# Antibody variants against a RelE/ParE family toxin

The target is a type II toxin-antitoxin system RelE/ParE family toxin from Coriobacteriales.

Target sequence: MDKLYATKKLEEICTDEKKCRRMRPDIAKGIKLRHNALETAYDLDDLTSLDLGGRWHQLHGNRKNQWAGKLTKNYRIIVEPINGSIKVTEIEKTTDKASAIKVISIEDYH

Starting antibody Fv, numbered sequentially along each chain: VH: QVQLVQSGAEVKKPGSSVKVSCKASGYSISDYILHWVRQAPGQGLEWIGWIVPGEDDTEYNEKFKGKATITADESTNTAYMELSSLRSEDTAVYYCAREQTIIPFHYWGQGTLVTVSS VL: DIQMTQSPSTLSASVGDRVTITCRSSQSLSNFFSSNRLEWYQQKPGKAPKLLIYKTSNLQSGVPARFSGSGSGTEFTLTISSLQPDDFATYYCFQAHNGLATFGQGTKVEVK

A model of the two together, with the target as the first chain:
């Protein structure tokens, strides 16, 4: 599954373990676990069934095209599926089997 | 090379407790989910629970809540499962198992026979 | 919790037979993109289980092509197209849909 990142900093934190441990030691273990699952998953269905510790869940309302995965008790990684030429934020249903996934943000759920 | 080596067989009396260890080599236990599964003599496989080492996050089969406690020690690269208030029906082979990529139980420990008898 | 029921519990067969084992879940295993995640394991006496099929129909590396899996929703099958002597074993289906894992009760395939 192809991975896209909303910002260069997100890409660095997710893909460079040494930088992640230096910049965000508080979430580095969670990032590694969730990102390893993203690397191996075919799609979001793989993610929810493969990455049990991520406790992945769909967000609500205008964010219903987004999913949250656990990094710590309070922090989450937010992702959304992307489908070819169609913007994922405009599509609420299954569109294909081999989509890219975009890392949107790391959020504090306090 | 990934290996999971479990502690040796145990004979216990009813009402006592047991702690089974699972020492990992070839990887860090912090990187993967570890599961515990049991198999009573002549019976099927029964999932007990999983742990995400280092995050102290666990989940249990409802049947084993209050019965099993799963822990891990990252410094020794070892996971543990403790069973309390042992009864004869807890006699089983207990396995630890690790997922690999998209395979939930790719690596298995050799199993630990726990026998509970009066 | 999702319960998994296998049938038959025991199956007597001869080398060369086509063997089919079914697994039924108490809830649909269909996910958001309509995929179904169900695994099949083989276990021989005194040994830990071995993965055969993952994600319903994908053959694990090193597993003979005579094994195949299919199904969706609540109904899944494992098929051995031509049973070999090495295939006499117990077979388990497995799911972890919704973060809680369950095995089927097992199907023992024994010599007729």
């Amino acid at each position: 599954m192809d991975k896209l990142y909303a910002t260069k900093k997100l890409e660095e934190i997710c893909t460079d373990e040494k930088k992640c441990r230096r910049m965000r030691p508080d979430i580095a273990k969670g990032i590694k676990l969730r990102h390893n699952a993203l690397e191996t998953a075919y799609d979001l269905d793989d993610l929810t069934s493969l990455d049990l510790g991520g406790r992945w869940h769909q967000l609500h309302g205008n964010r219903k095209n987004q999913w949250a995965g656990k990094l710590t008790k309070n922090y989450r990684i937010i992702v959304e599926p992307i489908n070819g030429s169609i913007k994922v934020t405009e599509i609420e249903k299954t569109t294909d089997k081999a989509s890219a996934i975009k890392v949107i943000s790391i959020e504090d759920y306090h | 090379q990934v290996q999971l080596v479990q502690s040796g067989a145990e004979v216990k009396k009813p009402g006592s407790s047991v702690k089974v260890s699972c020492k990992a080599s070839g990887y860090s236990i912090s990187d993967y989910i570890l599961h515990w599964v049991r198999q009573a003599p002549g019976q099927g496989l029964e999932w007990i629970g999983w742990i995400v080492p280092g995050e102290d996050d666990t989940e249990y089969n409802e049947k084993f809540k209050g019965k099993a406690t799963i822990t891990a020690d990252e410094s020794t690269n070892t996971a543990y499962m403790e069973l309390s208030s042992l009864r004869s029906e807890d006699t089983a082979v207990y396995y630890c198992a690790r997922e690999q990529t998209i395979i939930p139980f790719h690596y298995w420990g050799q199993g630990t026979l726990v026998t509970v008898s009066s | 919790d999702i319960q998994m029921t296998q049938s038959p519990s025991t199956l007597s067969a001869s080398v060369g037979d086509r063997v089919t084992i079914t697994c039924r879940s108490s809830q649909s295993l269909s996910n958001f993109f309509s995929s179904n995640r169900l695994e099949w394991y083989q276990q021989k006496p005194g040994k830990a289980p071995k993965l055969l099929i993952y994600k319903t129909s994908n053959l694990q590396s090193g597993v003979p092509a005579r094994f195949s899996g299919s199904g969706s929703g609540t109904e899944f099958t494992l098929t051995i197209s031509s049973l070999q002597p090495d295939d006499f074993a117990t077979y388990y289906c497995f799911q972890a849909h919704n973060g809680l894992a369950t095995f089927g009760q097992g199907t023992k395939v024994e010599v007729k």

All structures and binding outcomes here are computational predictions, not measurements.

## CDR-L1 and the target's acidic patch

The first variant changes heavy-chain Asp57 to Asn, and light-chain Phe33 to Tyr, Arg37 to Ile and Lys55 to Ser. In the starting parent sequence, Asp57 forms salt bridges with target Arg55 and Lys70, Phe33 lies against target Leu44, Asp45, Pro81 and Thr94, and Arg37 and Lys55 both pair with target Asp46. The combination is predicted to impair binding severely. No reliable complex emerges, so new contacts cannot be read, but removing so much charge pairing at once is a plausible cause.

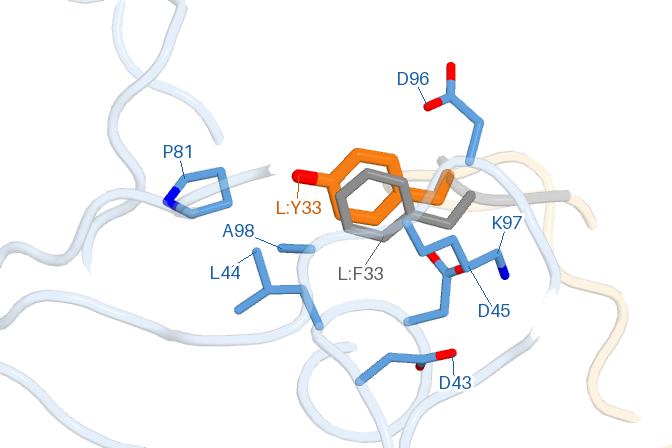
Light-chain Phe33 to Tyr near target Leu44, Asp45 and Pro81, with the old side chain gray, the new one orange and target residues blue. The close-ups each come from a single predicted structure, whose polar contacts are dashed; only those that persist from model to model count as bonds in the text.

Next, light-chain Arg37 changes to Tyr alone. Besides pairing with target Asp46, the arginine rests against target Ser49. Predicted binding improves, and this becomes the parent sequence. The tyrosine lies along target Asp45, Asp46, Ser49 and Leu50, hydrogen bonding to Asp46 and to the backbone of both aspartates. Light-chain Asn31 also gains hydrogen bonds. A ring with a polar tip apparently suits this helical surface better than a second positive charge.

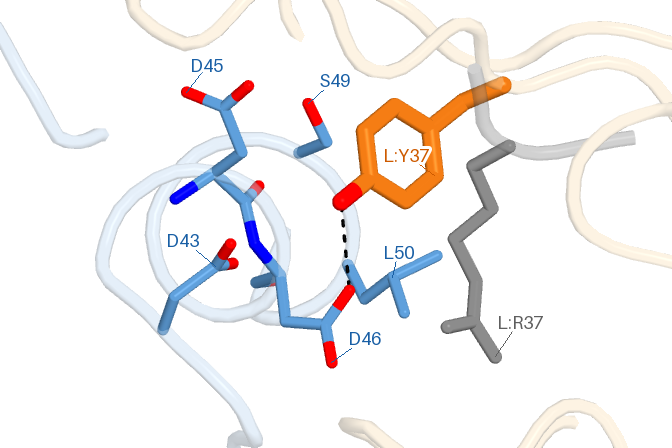
Light-chain Arg37 to Tyr beside target Asp45, Asp46, Ser49 and Leu50.

Heavy-chain Thr58 to Ala is then combined with light-chain Tyr37 to Leu and Ala96 to Asn. Thr58 hydrogen bonds through its backbone to target Arg55, Tyr37 makes the contacts just described, and Ala96 touches target Leu52. This variant is predicted to impair binding greatly. Ala58 keeps the backbone bond, but Leu37 retains only target Ser49, and Asn96 hardly reaches Leu52. Either light-chain loss could contribute.

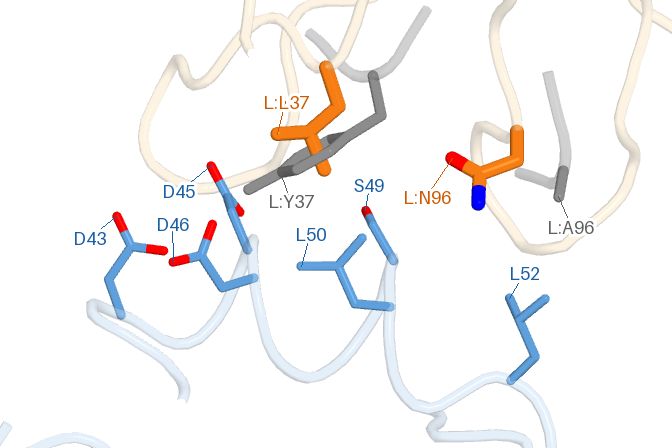
Light-chain Tyr37 to Leu and Ala96 to Asn, with target Asp45, Asp46, Ser49 and Leu52.

## CDR-H3 and the surface around target Thr40

The next variant changes heavy-chain Ser30 to Thr, Glu55 to Asp and Ile102 to Leu, plus light-chain Asn31 to Gly. Ser30 grazes target Leu33, Glu55 contacts that leucine and pairs with target Arg34, and Ile102 touches target Thr40 and Leu50. Asn31 hydrogen bonds to target Asp45, Thr48 and Ser49. Together the changes are predicted to improve binding, and all are carried forward. Leu102 additionally reaches target Ala41 and Asp51, while the other new residues make only faint contact. Fuller burial at heavy-chain 102 may outweigh the lost polar bonds, though no change is isolated.

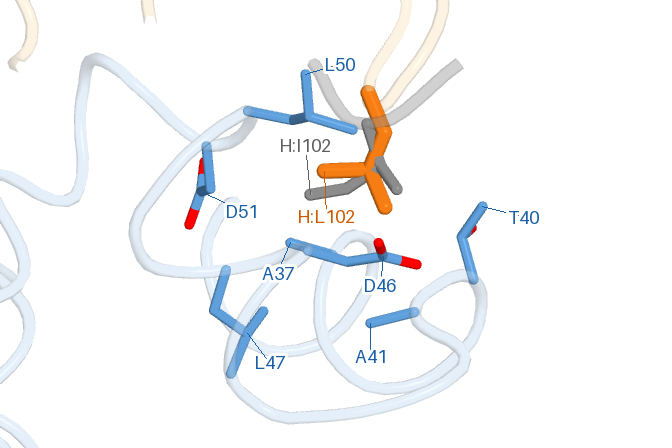
Heavy-chain Ile102 to Leu among target Thr40, Ala41, Leu50 and Asp51.

Heavy-chain Thr101 to Ile and Leu102 to Glu come with light-chain Phe33 to Trp and Ser35 to Tyr. Both heavy-chain residues touch target Thr40, Phe33 contacts target Leu44, Asp45 and Thr94, and Ser35 skims target Asp43 and Asp45. The prediction is sharply impaired binding, with no dependable docked structure. A glutamate in a largely nonpolar site beside target Asp51 is one suspect, and crowding by the larger rings is another.

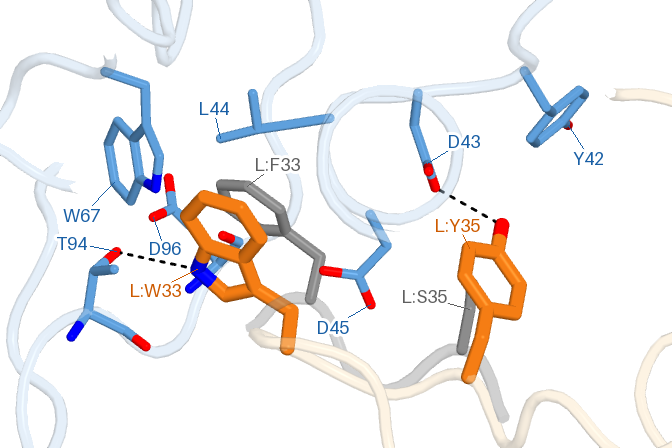
Light-chain Phe33 to Trp and Ser35 to Tyr near target Asp43, Leu44 and Asp45.

On its own, heavy-chain Leu102 changes to Val, replacing the residue that spans target Thr40, Ala41, Leu50 and Asp51. This is predicted to impair binding. Valine keeps Thr40 and Leu50 and picks up target Asp46, but loses Ala41 and Asp51. It is probably too short to fill the site.

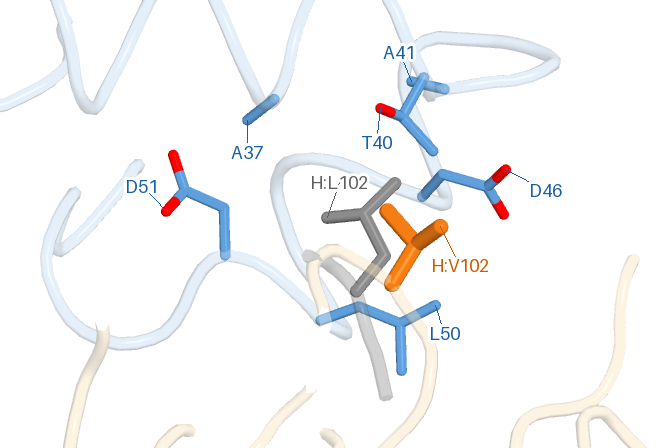
Heavy-chain Leu102 to Val, with target Thr40, Ala41, Asp46, Leu50 and Asp51.

## The light-chain loops and target Asp45 to Leu52

Heavy-chain Ile33 to Leu joins light-chain Phe33 to Asn and Tyr37 to Leu. Ile33 sits against target Leu52, Phe33 against target Leu44, Asp45 and Thr94, and Tyr37 along the stretch from target Asp45 to Leu50. Predicted binding is about unchanged, and the parent sequence stays. Heavy-chain Leu33 keeps Leu52, and light-chain Asn33 keeps the backbone bond to Asp45 while shifting toward target Asp43. Leu37 loses the tyrosine's hydrogen bonds. Gains and losses may cancel, and leucine at light-chain 37 evidently does not always bring a large penalty.

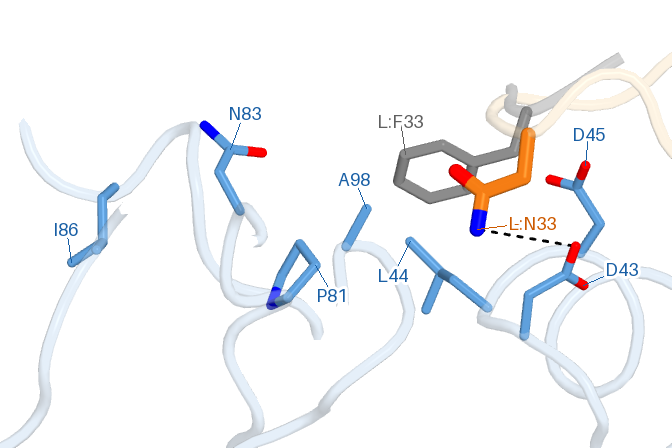
Light-chain Phe33 to Asn near target Asp43, Leu44 and Asp45.

Light-chain Lys55, which pairs with target Asp46 and touches target Leu50, changes to Tyr. The model predicts impaired binding. The ring keeps the Leu50 contact but cannot form the salt bridge, suggesting that charge is what this position supplies.

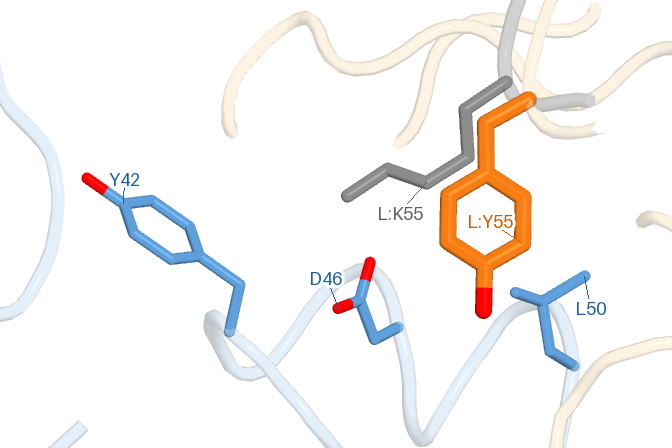
Light-chain Lys55 to Tyr beside target Tyr42, Asp46 and Leu50.

Another variant changes heavy-chain Asp57 to Ser, Thr58 to Asn and Leu102 to Val, with light-chain Phe33 to Ala. Asp57 pairs with target Arg55 and Lys70, Thr58 bonds to Arg55, Leu102 fills the site by target Thr40, and Phe33 covers target Leu44 and Asp45. A large impairment of binding is predicted. The backbone bonds survive at Asn58 and Ala33, but Ser57 forms no salt bridges and both smaller hydrophobic residues give up packing. Val102 is already unfavorable alone, and the other losses probably add to it.

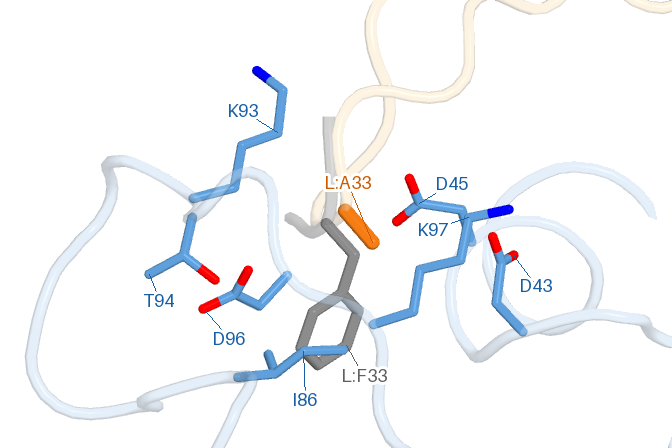
Light-chain Phe33 to Ala, with target Asp43, Asp45 and Thr94.

Heavy-chain Ile33 to Val is paired with light-chain Gly31 to Ala, Lys55 to Asn and Gly99 to Ser. Ile33 contacts target Leu52, Lys55 pairs with target Asp46, and the glycines only brush target Asp45 and Leu52, respectively. The set is predicted to impair binding. Ala31 and Ser99 make closer contacts, including a hydrogen bond from Ser99 to the Leu52 backbone. These apparently fail to compensate as Val33 loses Leu52 and Asn55 loses the salt bridge.

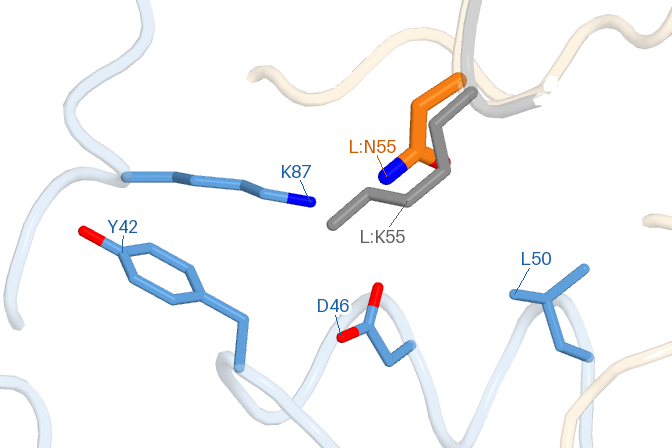
Light-chain Lys55 to Asn near target Asp46 and Leu50.

## The heavy-chain hydrophobic contacts

Heavy-chain Thr101, resting on target Thr40, changes to Pro. Binding is predicted to stay much the same, and the change is not kept. Proline contacts target Asn36 instead, perhaps an even trade along the same helix.

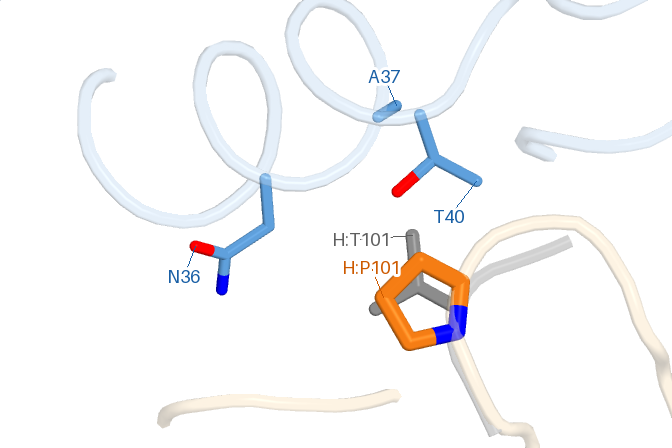
Heavy-chain Thr101 to Pro beside target Asn36, Ala37 and Thr40.

Heavy-chain Ile33 to Leu now appears alone, at the contact with target Leu52. It is predicted to improve binding and enters the parent sequence. Leucine touches the same partner, while heavy-chain Thr30 gains target Lys29 and heavy-chain Thr101 gains target Asn36. The different branching may let the loops settle closer. This gain may also have masked a cost of the light-chain changes that accompanied it earlier.

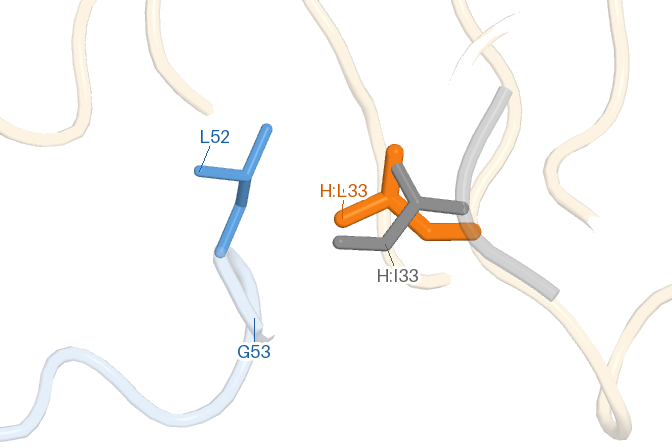
Heavy-chain Ile33 to Leu next to target Leu52 and Gly53.

Heavy-chain Leu102 to Ile is combined with light-chain Phe33 to Asn and Lys55 to Asn. Leu102 now contacts target Ala37 as well as its earlier partners, Phe33 touches target Leu44, Asp45 and Lys97, and Lys55 pairs with target Asp46. Impaired binding is the predicted result. Ile102 keeps all the leucine's partners, and Asn33 hydrogen bonds to target Asp43. The likelier costs are the missing ring and the Asp46 salt bridge, which Asn55 cannot make.

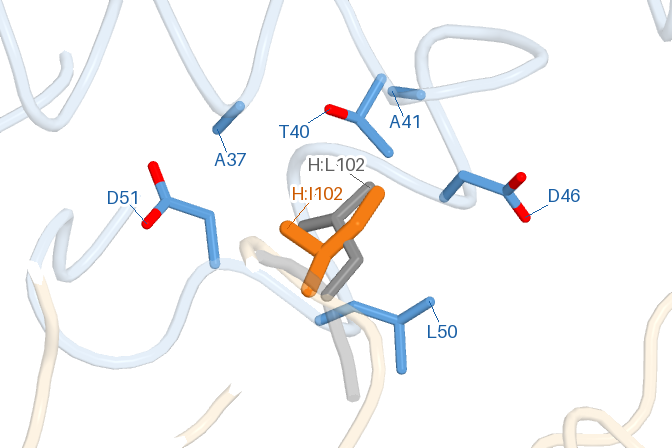
Heavy-chain Leu102 to Ile among target Ala37, Thr40, Ala41, Leu50 and Asp51.

## CDR-H2 and the tip of CDR-L1

Heavy-chain Gly54 changes to Ala, alongside light-chain Phe32 to Ile and Phe33 to Tyr. Gly54 lies just within reach of target Lys29. Both phenylalanines bond through their backbones to target Asp45, with Phe32 also touching target Trp67 and Phe33 touching target Leu44 and Lys97. The variant is predicted to improve binding and becomes the parent sequence. Ala54 presses against Lys29, Ile32 retains Trp67, and Tyr33 lies over target Asp43 and Asp45, with both backbone bonds intact. The added methyl or the more polar ring could help, but their effects cannot be separated. Tyr33 alone is therefore unlikely to explain the first variant's outcome.

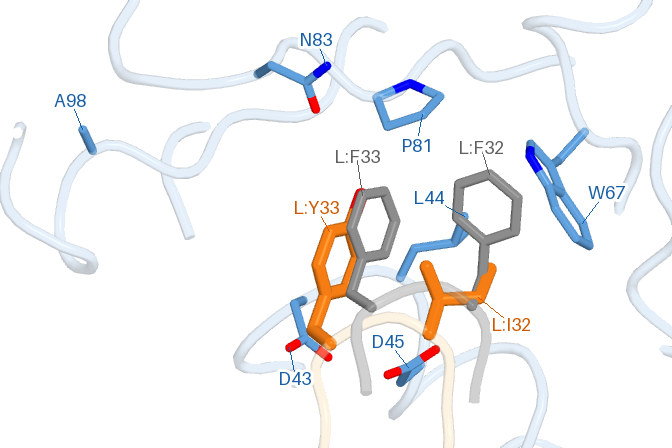
Light-chain Phe33 to Tyr and Phe32 to Ile near target Asp43, Asp45 and Trp67.

Heavy-chain Asp55 to Gln comes with light-chain Ser35 to Phe and Lys55 to His. Asp55 now forms a salt bridge with target Lys70, Ser35 grazes target Asp45, and Lys55 pairs with target Asp46. These changes are predicted to impair binding. Gln55 touches target Leu33 and hydrogen bonds to target Arg34 and Gly53, Phe35 meets target Tyr42 and Asp43, and His55 touches target Leu50. The new contacts seem not to repay the lost salt bridges.

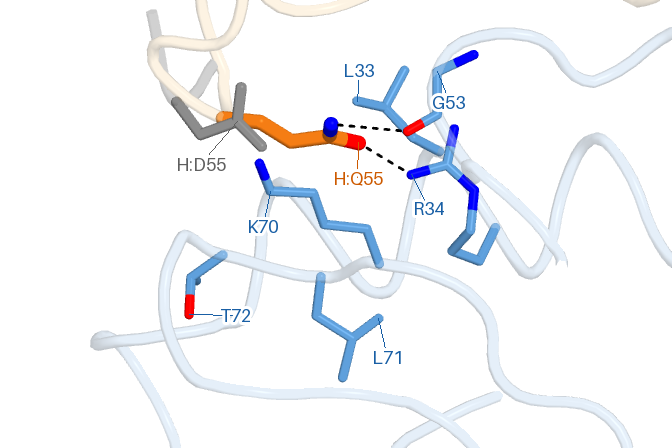
Heavy-chain Asp55 to Gln, with target Leu33, Arg34, Gly53 and Lys70.

## What the target wants from a binder

The best design carries heavy-chain Thr30, Leu33, Ala54, Asp55 and Leu102, and light-chain Gly31, Ile32, Tyr33 and Tyr37. Its interface is modelled with confidence, and it is predicted to bind far better than the starting antibody.

Final sequence: VH: QVQLVQSGAEVKKPGSSVKVSCKASGYSITDYLLHWVRQAPGQGLEWIGWIVPADDDTEYNEKFKGKATITADESTNTAYMELSSLRSEDTAVYYCAREQTLIPFHYWGQGTLVTVSS VL: DIQMTQSPSTLSASVGDRVTITCRSSQSLSGIYSSNYLEWYQQKPGKAPKLLIYKTSNLQSGVPARFSGSGSGTEFTLTISSLQPDDFATYYCFQAHNGLATFGQGTKVEVK

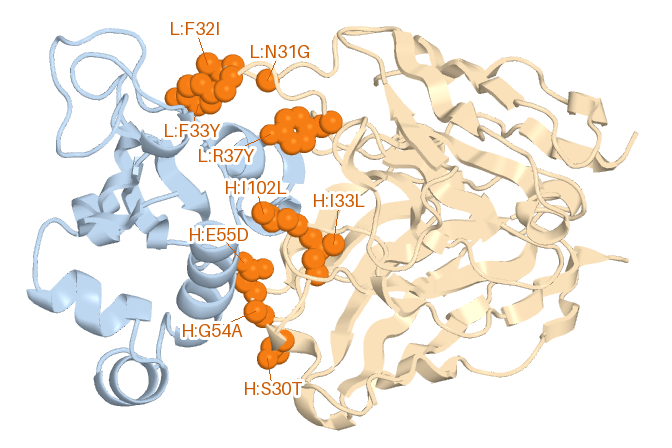
The final complex, with the target pale blue, the binder pale orange and side chains that differ from the start as orange spheres.

At the target's acidic patch, the predictions favor tyrosine at light-chain 37, for packing and hydrogen bonding, and lysine at light-chain 55, opposite target Asp46. Every variant replacing that lysine fares worse. Light-chain 32 and 33 hold target Asp45 through their backbones, and the favored variants keep Phe or Tyr at 33.

For the nonpolar contacts, the predictions favor leucine at heavy-chain 33, against target Leu52, and a full-sized aliphatic residue such as leucine at heavy-chain 102, between target Thr40 and Leu50. Heavy-chain Trp50 and light-chain Ala96 also cover Leu52, while heavy-chain 101 tolerates either Thr or Pro.

The target's basic residues are met by heavy-chain acids: Asp55, Asp57 and Glu59 at target Lys70 and Arg55, Asp31 at target Lys32, and Glu74 at target Lys29. None is tested alone, but variants that neutralize Asp55 or Asp57 fare worse. The predictions argue against shortening heavy-chain Leu102 or giving up the light-chain Lys55 salt bridge and, less directly, against a charge at heavy-chain 102 or a bulky ring at light-chain 35.